Mutating an antibody Fv against ubiquitin-like protein 3

The antibody Fv studied here covers several β-strands of ubiquitin-like protein 3, their adjoining loops and a short helical segment. This surface mixes hydrophobic side chains, exposed backbone and charges of both signs.

Target sequence: MSSNVPADMINLRLILVSGKTKEFLFSPNDSASDIAKHVYDNWPMDWEEEQVSSPNILRLIYQGRFLHGNVTLGALKLPFGKTTVMHLVARETLPEPNSQGQRNREKTGESNCCVIL

Starting Fv: VH: DVQLQESGPSLVKPSQTLSLTCSVTGDISDILLWSWIRKFPGNRLEYMGYVIIDGETKYNPSLKSRISITRDTSKNQYYLDLNSVTTEDTATYYCANTIYGYWGQGTLVTVSA VL: DIVLTQSPATLSVTPGNSVSLSCRASQSISSSAHWYQQKSHESPRLLIKYASELESGIPSRFSGSGSGTDFTLSINSVETEDFGMYFCQQNRGRPWTFGGGTKLEIK

Predicted starting complex, target first:
Amino acid sequence: MSSNVPADMINLRLILVSGKTKEFLFSPNDSASDIAKHVYDNWPMDWEEEQVSSPNILRLIYQGRFLHGNVTLGALKLPFGKTTVMHLVARETLPEPNSQGQRNREKTGESNCCVIL
Amino acid sequence: DVQLQESGPSLVKPSQTLSLTCSVTGDISDILLWSWIRKFPGNRLEYMGYVIIDGETKYNPSLKSRISITRDTSKNQYYLDLNSVTTEDTATYYCANTIYGYWGQGTLVTVSA
Amino acid sequence: DIVLTQSPATLSVTPGNSVSLSCRASQSISSSAHWYQQKSHESPRLLIKYASELESGIPSRFSGSGSGTDFTLSINSVETEDFGMYFCQQNRGRPWTFGGGTKLEIK
Repeated sequence: MSSNVPADMINLRLILVSGKTKEFLFSPNDSASDIAKHVYDNWPMDWEEEQVSSPNILRLIYQGRFLHGNVTLGALKLPFGKTTVMHLVARETLPEPNSQGQRNREKTGESNCCVIL
Repeated sequence: DVQLQESGPSLVKPSQTLSLTCSVTGDISDILLWSWIRKFPGNRLEYMGYVIIDGETKYNPSLKSRISITRDTSKNQYYLDLNSVTTEDTATYYCANTIYGYWGQGTLVTVSA
Repeated sequence: DIVLTQSPATLSVTPGNSVSLSCRASQSISSSAHWYQQKSHESPRLLIKYASELESGIPSRFSGSGSGTDFTLSINSVETEDFGMYFCQQNRGRPWTFGGGTKLEIK
């Protein structure tokens, strides 16, 4: 385990709903989908209870907003050489972008919010 | 810097719905979920459930048919509704985020006729 | 449900002495045990997460150890401010559960 983050890389600390964490290094060219795939393929051993059936249901949350799959870390202007916190959750579907507005008090559990928010 | 405050009635009659509000202030940009936890007389704690920032919930199965946790993002408020209460629901209720260790002050709710 | 059994139920100690509090899980929770302190008229305060990670701002006289089913919270040189209830909590399996608590009181 290294305390240094390479100056040309972005260190993500991913936090699960359970509070478990793991850090991964990515480049600014990596998209949210790339990150989900990489984490799925390199699933930490101590996350076994949270294991998912495919990378397609993994979603990243940054500052309270779901990231669209094609958003890159560079587009978020994250600092190089530093650790950025994001959450990783499982969602079987993404909600469609809502052209009519959105109500957060809808029935929960199955309904997913818009990609951003 | 994150602060939580529970509010709601301190006395509820049996068979009614207990409704509580958690008001949150401070920098919550990294907070994924908000929980309700209650402490019974005799110091037993029960994790009631939580709501995630997109509205998804997970409830303790012992409460599943009676509990609802919701949020209002425009007000940074989180709500607990517990239906059909009995005297056994008398407890101090907390809103919390246990991952980061944030807890409200707690509010005692007594269920009695 | 994963049951957390704390012992002893009450622990009397003279300030300056050291103590250990036990939490045992009904099945393995790996390292997903967390420790809280709750003093009278206060909200729970997170002390230790993931068995041994000291929470920021918590005095170093607190420490945690264990994995699997057996976990220990240790307090070296107990201070008068340490008296109160101590709870362990697991988030390995849903529903997330708390132990029954240990009351730490002055001898």

HC and LC denote the antibody's heavy and light chains, and numbering runs sequentially along each chain. All structures and binding effects are computed, not measured. Each design is made from, and compared with, the best one so far, called the baseline.

Design 1. The predicted interaction with the target benefits from HC S29R/LC R92N. LC Arg92 forms a salt bridge with target Glu49 but lies near the positive target Lys20; asparagine gives up the bridge and hydrogen-bonds to that lysine. In CDR-H1, HC Arg29 keeps the serine's backbone hydrogen bond to target Gly64 and adds packing against target Gln63. The Fv shifts, bringing HC Leu33 against target Val17. Relief of charge repulsion may help, although neither mutation is tested alone. Both enter the baseline.

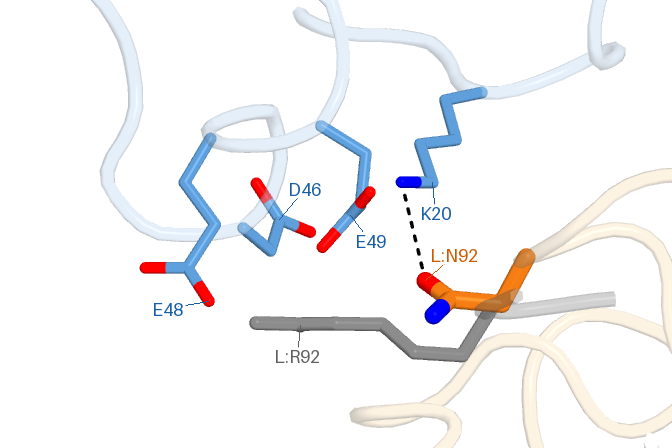
LC R92N is shown near target Lys20 and Glu49, with the old side chain gray, the new one orange and target residues blue. Here and below, any dashes link polar atoms that lie close in one sampled model; the text follows the consensus of the predictions, so the two can differ.

Design 2. Carrying HC L32N/Y50I, the modelled complex appears less stable than the baseline. HC Leu32 normally rests against target Val17, His87 and Val89, and HC Tyr50 also meets that Val17. A polar asparagine and a smaller isoleucine may cover this largely hydrophobic patch less well, but the variant cannot be placed reliably enough to tell. Neither mutation is kept.

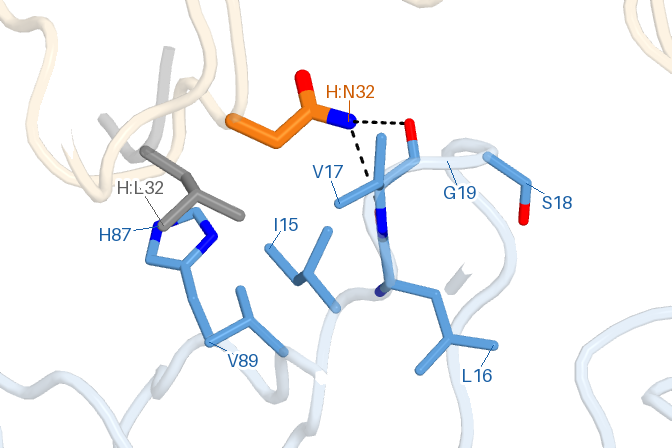
HC L32N is shown with target Val17, His87 and Val89.

Design 3. If the Fv undergoes LC N91D/N92Y, its complex is predicted to form far less readily. In the baseline's CDR-L3, LC Asn91 hydrogen-bonds to the backbone of target Ser18, and LC Asn92 to target Lys20. A new charge and a bulky ring could disturb these bonds, though the variant's binding geometry is uncertain. The baseline stands.

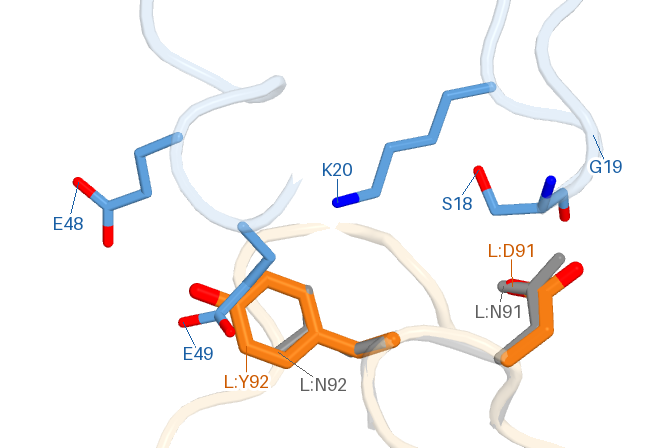
LC N91D/N92Y is laid onto the earlier design's pose, beside target Ser18, Lys20 and Glu49.

Design 4. Predicted affinity after HC D30E/LC N92D stands below that of the baseline. HC residue 30 only grazes target His87, whichever acid it is. LC Asp92 loses the hydrogen bond to target Lys20 and, with the Fv repositioned, lies near target Glu49. Repulsion between these carboxylates is a plausible cause, and the pair is dropped.

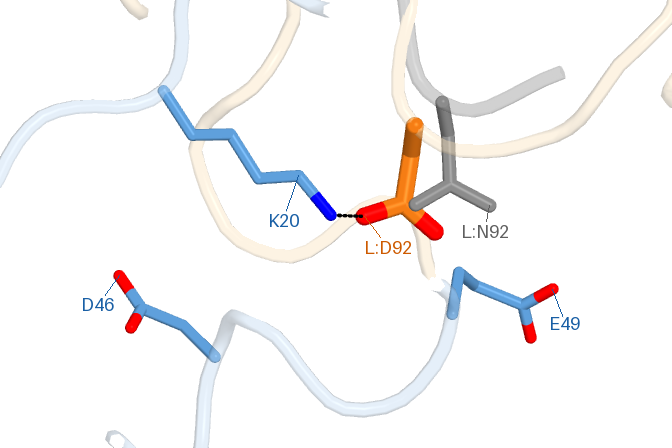
LC N92D is shown with target Lys20, Asp46 and Glu49.

Design 5. Applied to the baseline, HC I28L/LC N91P is predicted to be roughly neutral for binding. The Fv shifts, and HC residue 28 loses its packing against target Leu117. Proline at LC 91 cannot donate a hydrogen bond and instead rests against target Ser18, which suggests that the asparagine's bond is replaceable. Neither mutation is adopted.

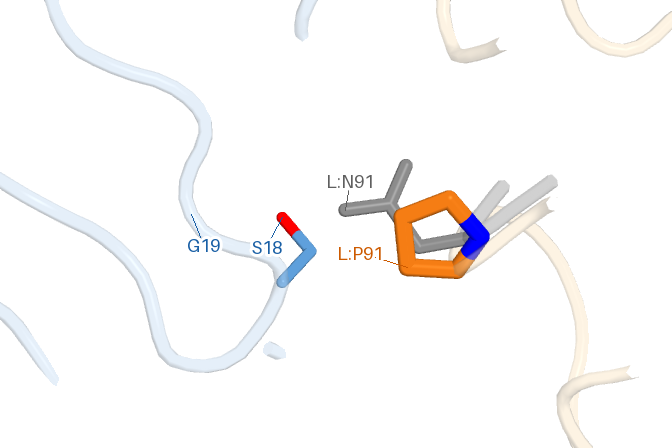
LC N91P is shown beside target Ser18 and Gly19.

Design 6. With HC R29D, the Fv is expected to bind more weakly than the baseline. The arginine lies against target Gln63 and makes a backbone hydrogen bond to target Gly64. Aspartate is shorter and opposite in charge, and either difference could matter; no dependable model of the complex emerges to distinguish them. Arginine stays.

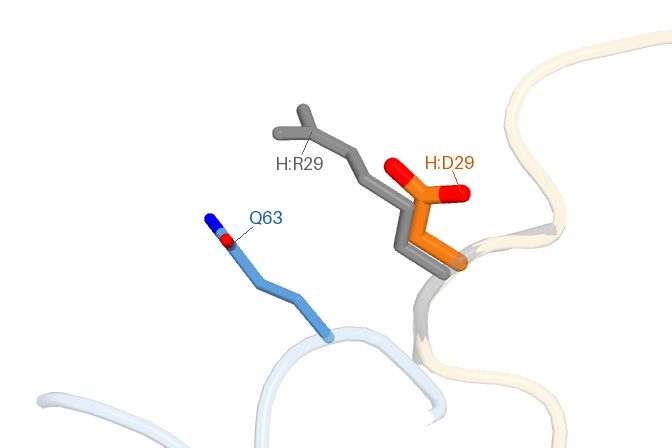
HC R29D is shown beside target Gln63.

Design 7. The computed interaction between the target and the LC S32F/G93R variant improves. In CDR-L1, LC Ser32 hardly reaches target Lys20, whereas phenylalanine lies against both target Lys20 and Asp46. LC Arg93 replaces a glycine with no lasting contact, packing against target Glu49 and forming a salt bridge with it. As the Fv shifts, LC Ser30 gains a hydrogen bond to target Asp46. Broader packing and complementary charge may both contribute, and both mutations are carried forward.

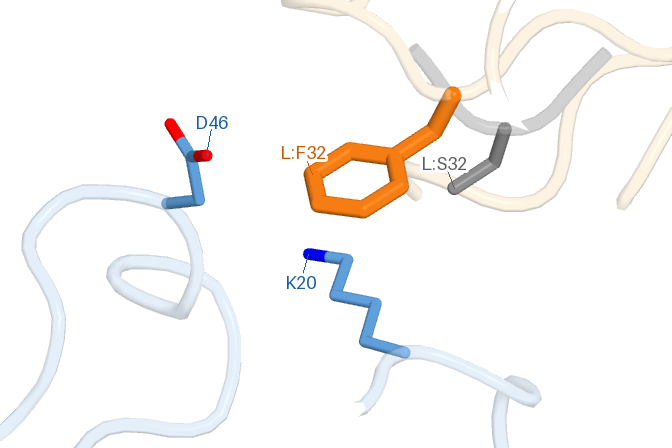
LC S32F is shown with target Lys20 and Asp46.

Design 8. Carrying HC D54N, the modelled complex appears far more stable than the baseline. In CDR-H2, HC Asp54 touches target Phe66 and forms a salt bridge with target Arg91, yet the similarly sized, neutral asparagine makes no persistent contact. The Fv settles differently: HC Tyr100 hydrogen-bonds to target His87, HC Ile99 meets target Ser18, and LC Ser30 packs against target Asp46. Backbone hydrogen bonds from HC Arg29 to target Gly64 and from HC Asp30 to target His87 disappear, as does the contact of HC Leu32 with target Val89. Removing the charge may permit a better overall fit, but these exchanges do not readily explain so large a gain. This design becomes the baseline.

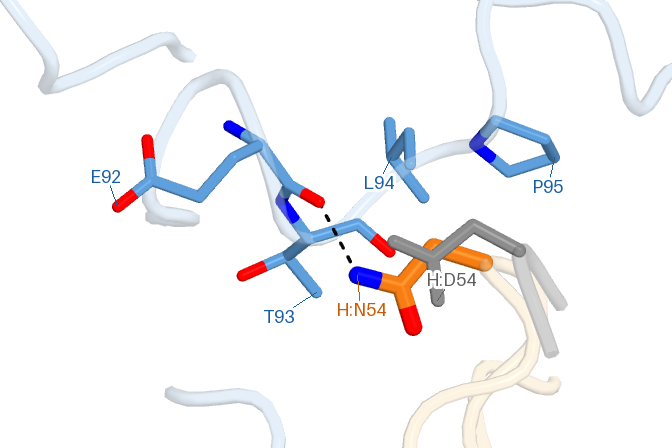
HC D54N is shown near target Glu92, Thr93, Leu94 and Pro95, with the earlier Fv laid onto the new pose.

Design 9. If the Fv undergoes HC D30N/I53V, its complex is predicted to form about as readily. HC Asp30 packs against target His87, while asparagine merely brushes target Gln63, Gly64 and His87. At HC 53, valine trades isoleucine's glancing contact with target Val115 for packing against target Ile116. These changes may be minor or may cancel, and neither is kept.

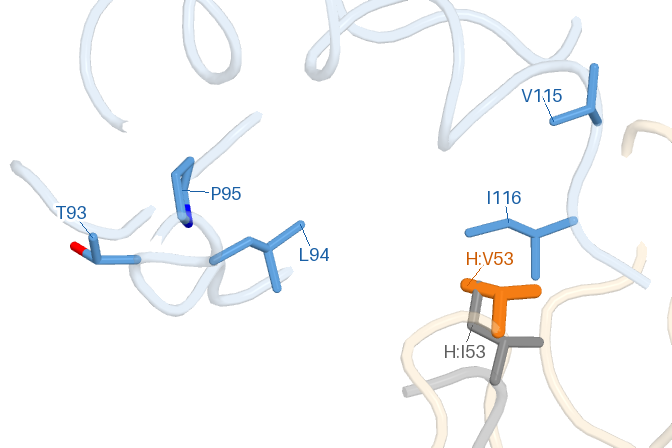
HC I53V is shown with target Pro95, Val115 and Ile116.

Design 10. Computed affinity after HC D30L/LC N92H stands about level with the baseline. HC Leu30 meets target His87 as the aspartate does, so charge seems unnecessary there. LC His92 retains a backbone hydrogen bond to target Lys20 and adds packing against target Asp46, while HC Ile53 reaches target Ile116. The extra contacts bring no clear benefit, and the baseline is unchanged.

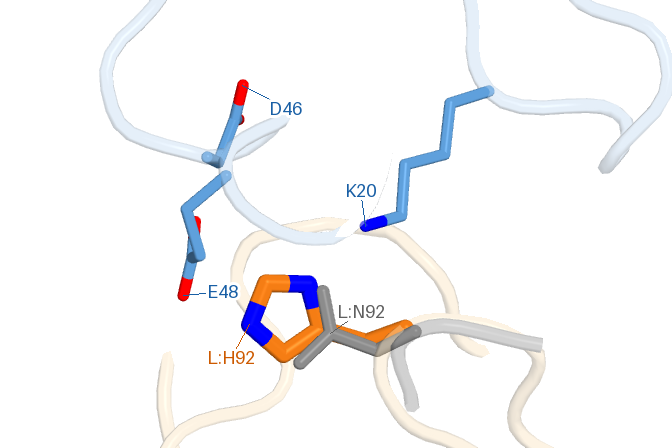
LC N92H is shown with target Lys20, Asp46 and Glu48.

Design 11. Applied to the baseline, LC N91G has little predicted effect on binding. Glycine loses the hydrogen bond to the backbone of target Ser18 and only skims target Lys20, while HC Leu32 gains contact with target Ile61. As in design 5, the bond appears dispensable. The mutation is not adopted.

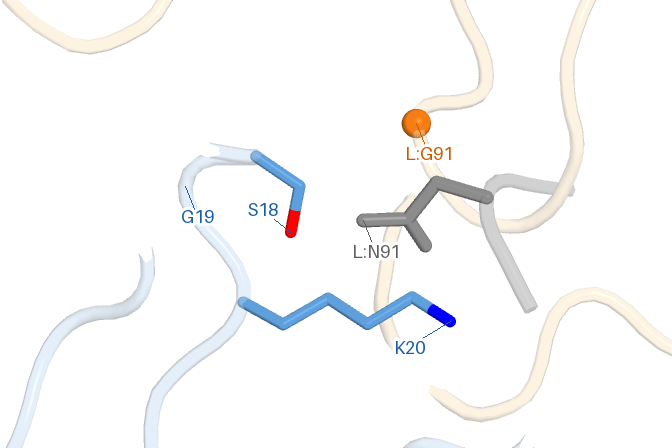
LC N91G is shown beside target Ser18, Gly19 and Lys20.

Design 12. With HC Y100K, the Fv is expected to bind about as strongly as the baseline. The CDR-H3 tyrosine hydrogen-bonds to target His87, whereas the flexible lysine finds no stable partner in the shifted complex. That bond alone is therefore unlikely to explain the gain in design 8. Tyrosine stays.

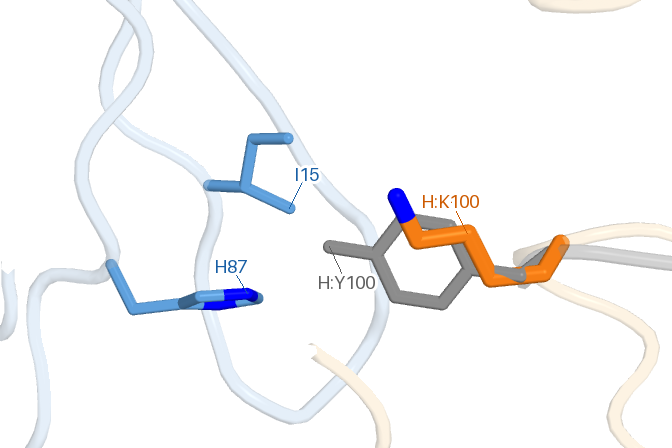
HC Y100K is shown with target Ile15 and His87.

Design 13. The predicted interaction between the target and the LC N91S/R94L variant suffers. LC Arg94 engages target Glu49 through a salt bridge, packing and a backbone hydrogen bond; leucine keeps only the last. LC Ser91 loses the bond to target Ser18, the Fv shifts, and HC Leu32 leaves target Val17. Since LC 91 tolerates glycine, losing the arginine is the likelier cause. Both mutations are discarded.

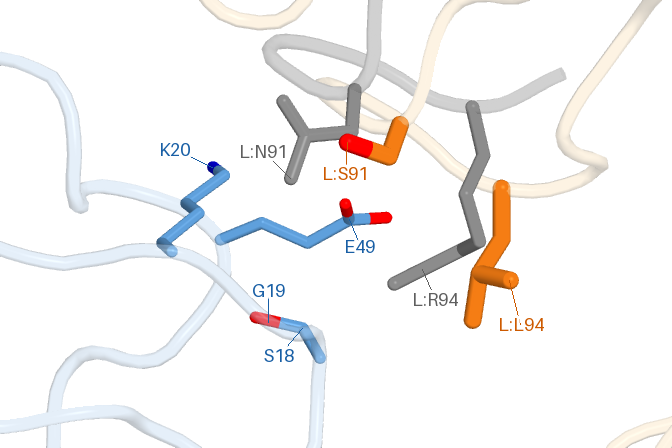
LC N91S/R94L is shown with target Ser18, Lys20 and Glu49.

Design 14. Carrying LC N92E/R94Y, the modelled complex appears less stable than the baseline. The backbone hydrogen bonds to target Lys20 and Glu49 survive, but LC Tyr94 reproduces neither the arginine's salt bridge nor its packing. HC Leu32 again loses target Val17. Together the mutations make CDR-L3 more negative beside an acidic patch, which probably accounts for the decline. Neither is retained.

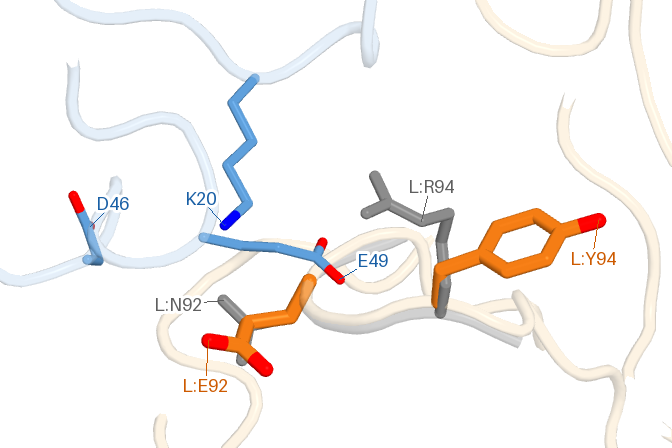
LC N92E/R94Y is shown with target Lys20, Asp46 and Glu49.

Design 15. If the Fv undergoes HC I99Q/LC W96F, its complex is predicted to form less readily. HC Ile99 covers target Ser18 and Gly19, whereas the polar glutamine lies against target Ile15. LC Phe96 still meets target Ser18, with a smaller ring. HC Asp30 regains its backbone bond to target His87, but HC Leu32 loses target Val17. Looser packing around this target loop may be responsible, through either mutation. The baseline stands.

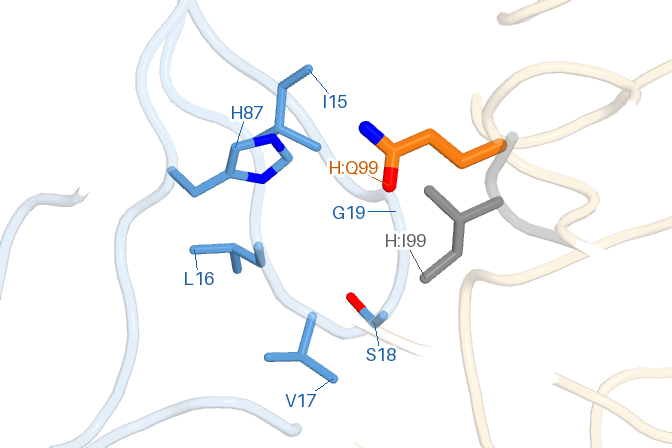
HC I99Q is shown with target Ile15, Val17, Ser18 and Gly19.

Design 16. Predicted affinity after HC D30E/L33Q stands roughly level with the baseline. HC Glu30 preserves the packing against target His87, and HC Gln33 rests against target Val17, which the leucine only grazes. Both sites seem to accommodate a longer polar side chain, but neither mutation is carried forward.

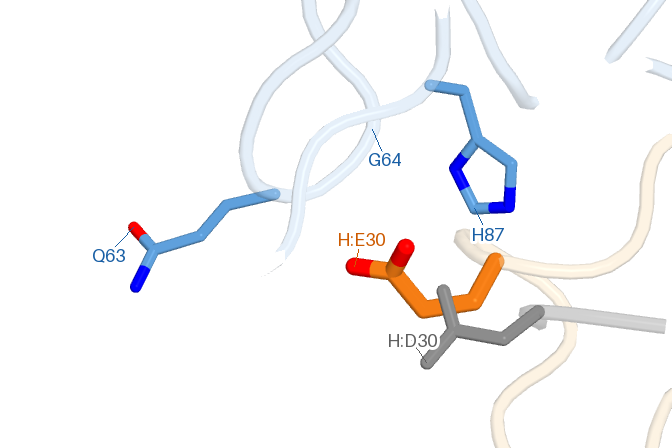
HC D30E is shown with target Gln63, Gly64 and His87.

Design 17. Applied to the baseline, LC N91D is predicted to disfavor binding strongly. The hydrogen bond to the backbone of target Ser18 is lost, and in the shifted complex aspartate only brushes target Ser18 and Lys20. Glycine and proline give up the same bond without evident cost, so the likely problem is a poorly solvated negative charge near backbone carbonyls. This mutation could also explain design 3. Asparagine stays.

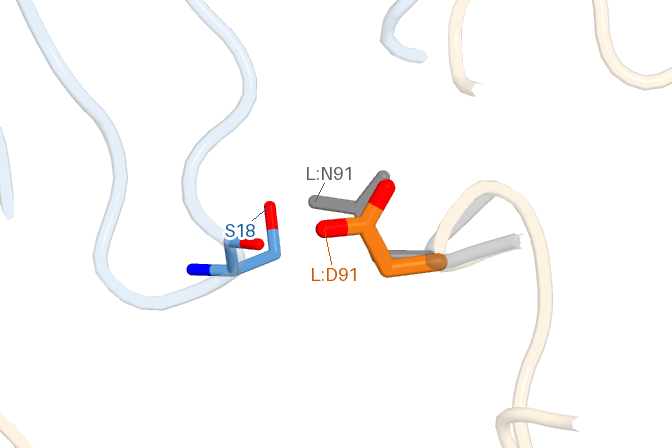
LC N91D is shown beside target Ser18, with the earlier Fv laid onto the new pose.

Design 18. With LC S30Y, the Fv is expected to bind about as strongly as the baseline. Serine both hydrogen-bonds to and packs against target Asp46; tyrosine keeps only the packing. The bond may be worth little, or the larger ring may compensate. The mutation is not kept.

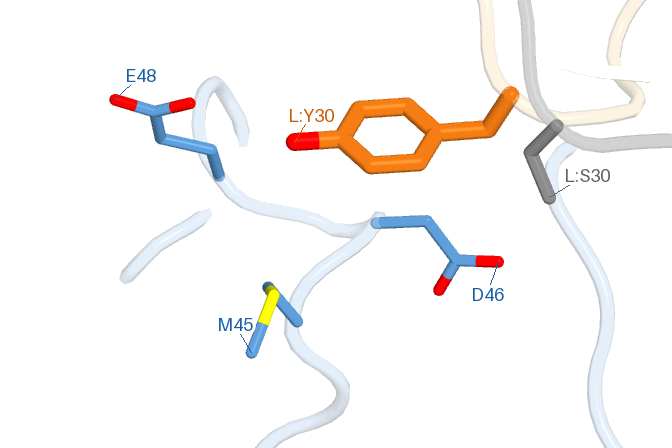
LC S30Y is shown with target Met45, Asp46 and Glu48.

The best design overall is design 8, which carries HC S29R/D54N and LC S32F/R92N/G93R. It is predicted to bind far better than the starting Fv, and its interface is modelled with confidence.

Final Fv: VH: DVQLQESGPSLVKPSQTLSLTCSVTGDIRDILLWSWIRKFPGNRLEYMGYVIINGETKYNPSLKSRISITRDTSKNQYYLDLNSVTTEDTATYYCANTIYGYWGQGTLVTVSA VL: DIVLTQSPATLSVTPGNSVSLSCRASQSISSFAHWYQQKSHESPRLLIKYASELESGIPSRFSGSGSGTDFTLSINSVETEDFGMYFCQQNNRRPWTFGGGTKLEIK

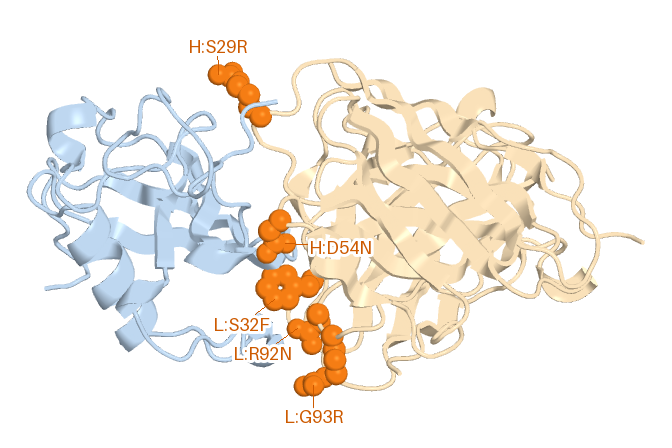
The whole final complex is shown with the target pale blue, the Fv pale orange and side chains that differ from the start as orange spheres.

The predictions favor a binder that presents positive charge to target Glu48 and Glu49, here through LC Arg93 and Arg94. Beside target Lys20, they favor a neutral polar residue at LC 92 and, in combination with LC Arg93, an aromatic ring at LC 32. They also favor hydrophobic cover over target Val17, Ser18 and Gly19, supplied by HC Leu32, Ile52 and Ile99 and LC Trp96. Most of this evidence comes from paired mutations, and HC Ile52 is untested.

Single mutations give the clearest advice: prefer asparagine to aspartate at HC 54, and avoid aspartate at HC 29 and especially LC 91. Acidic residues at LC 92 and replacements for LC Arg94 also look unfavorable, while HC 30, HC 100 and LC 30 tolerate the substitutions tried. For predicted binding to this surface, the placement of charge appears to matter more than any one side-chain hydrogen bond.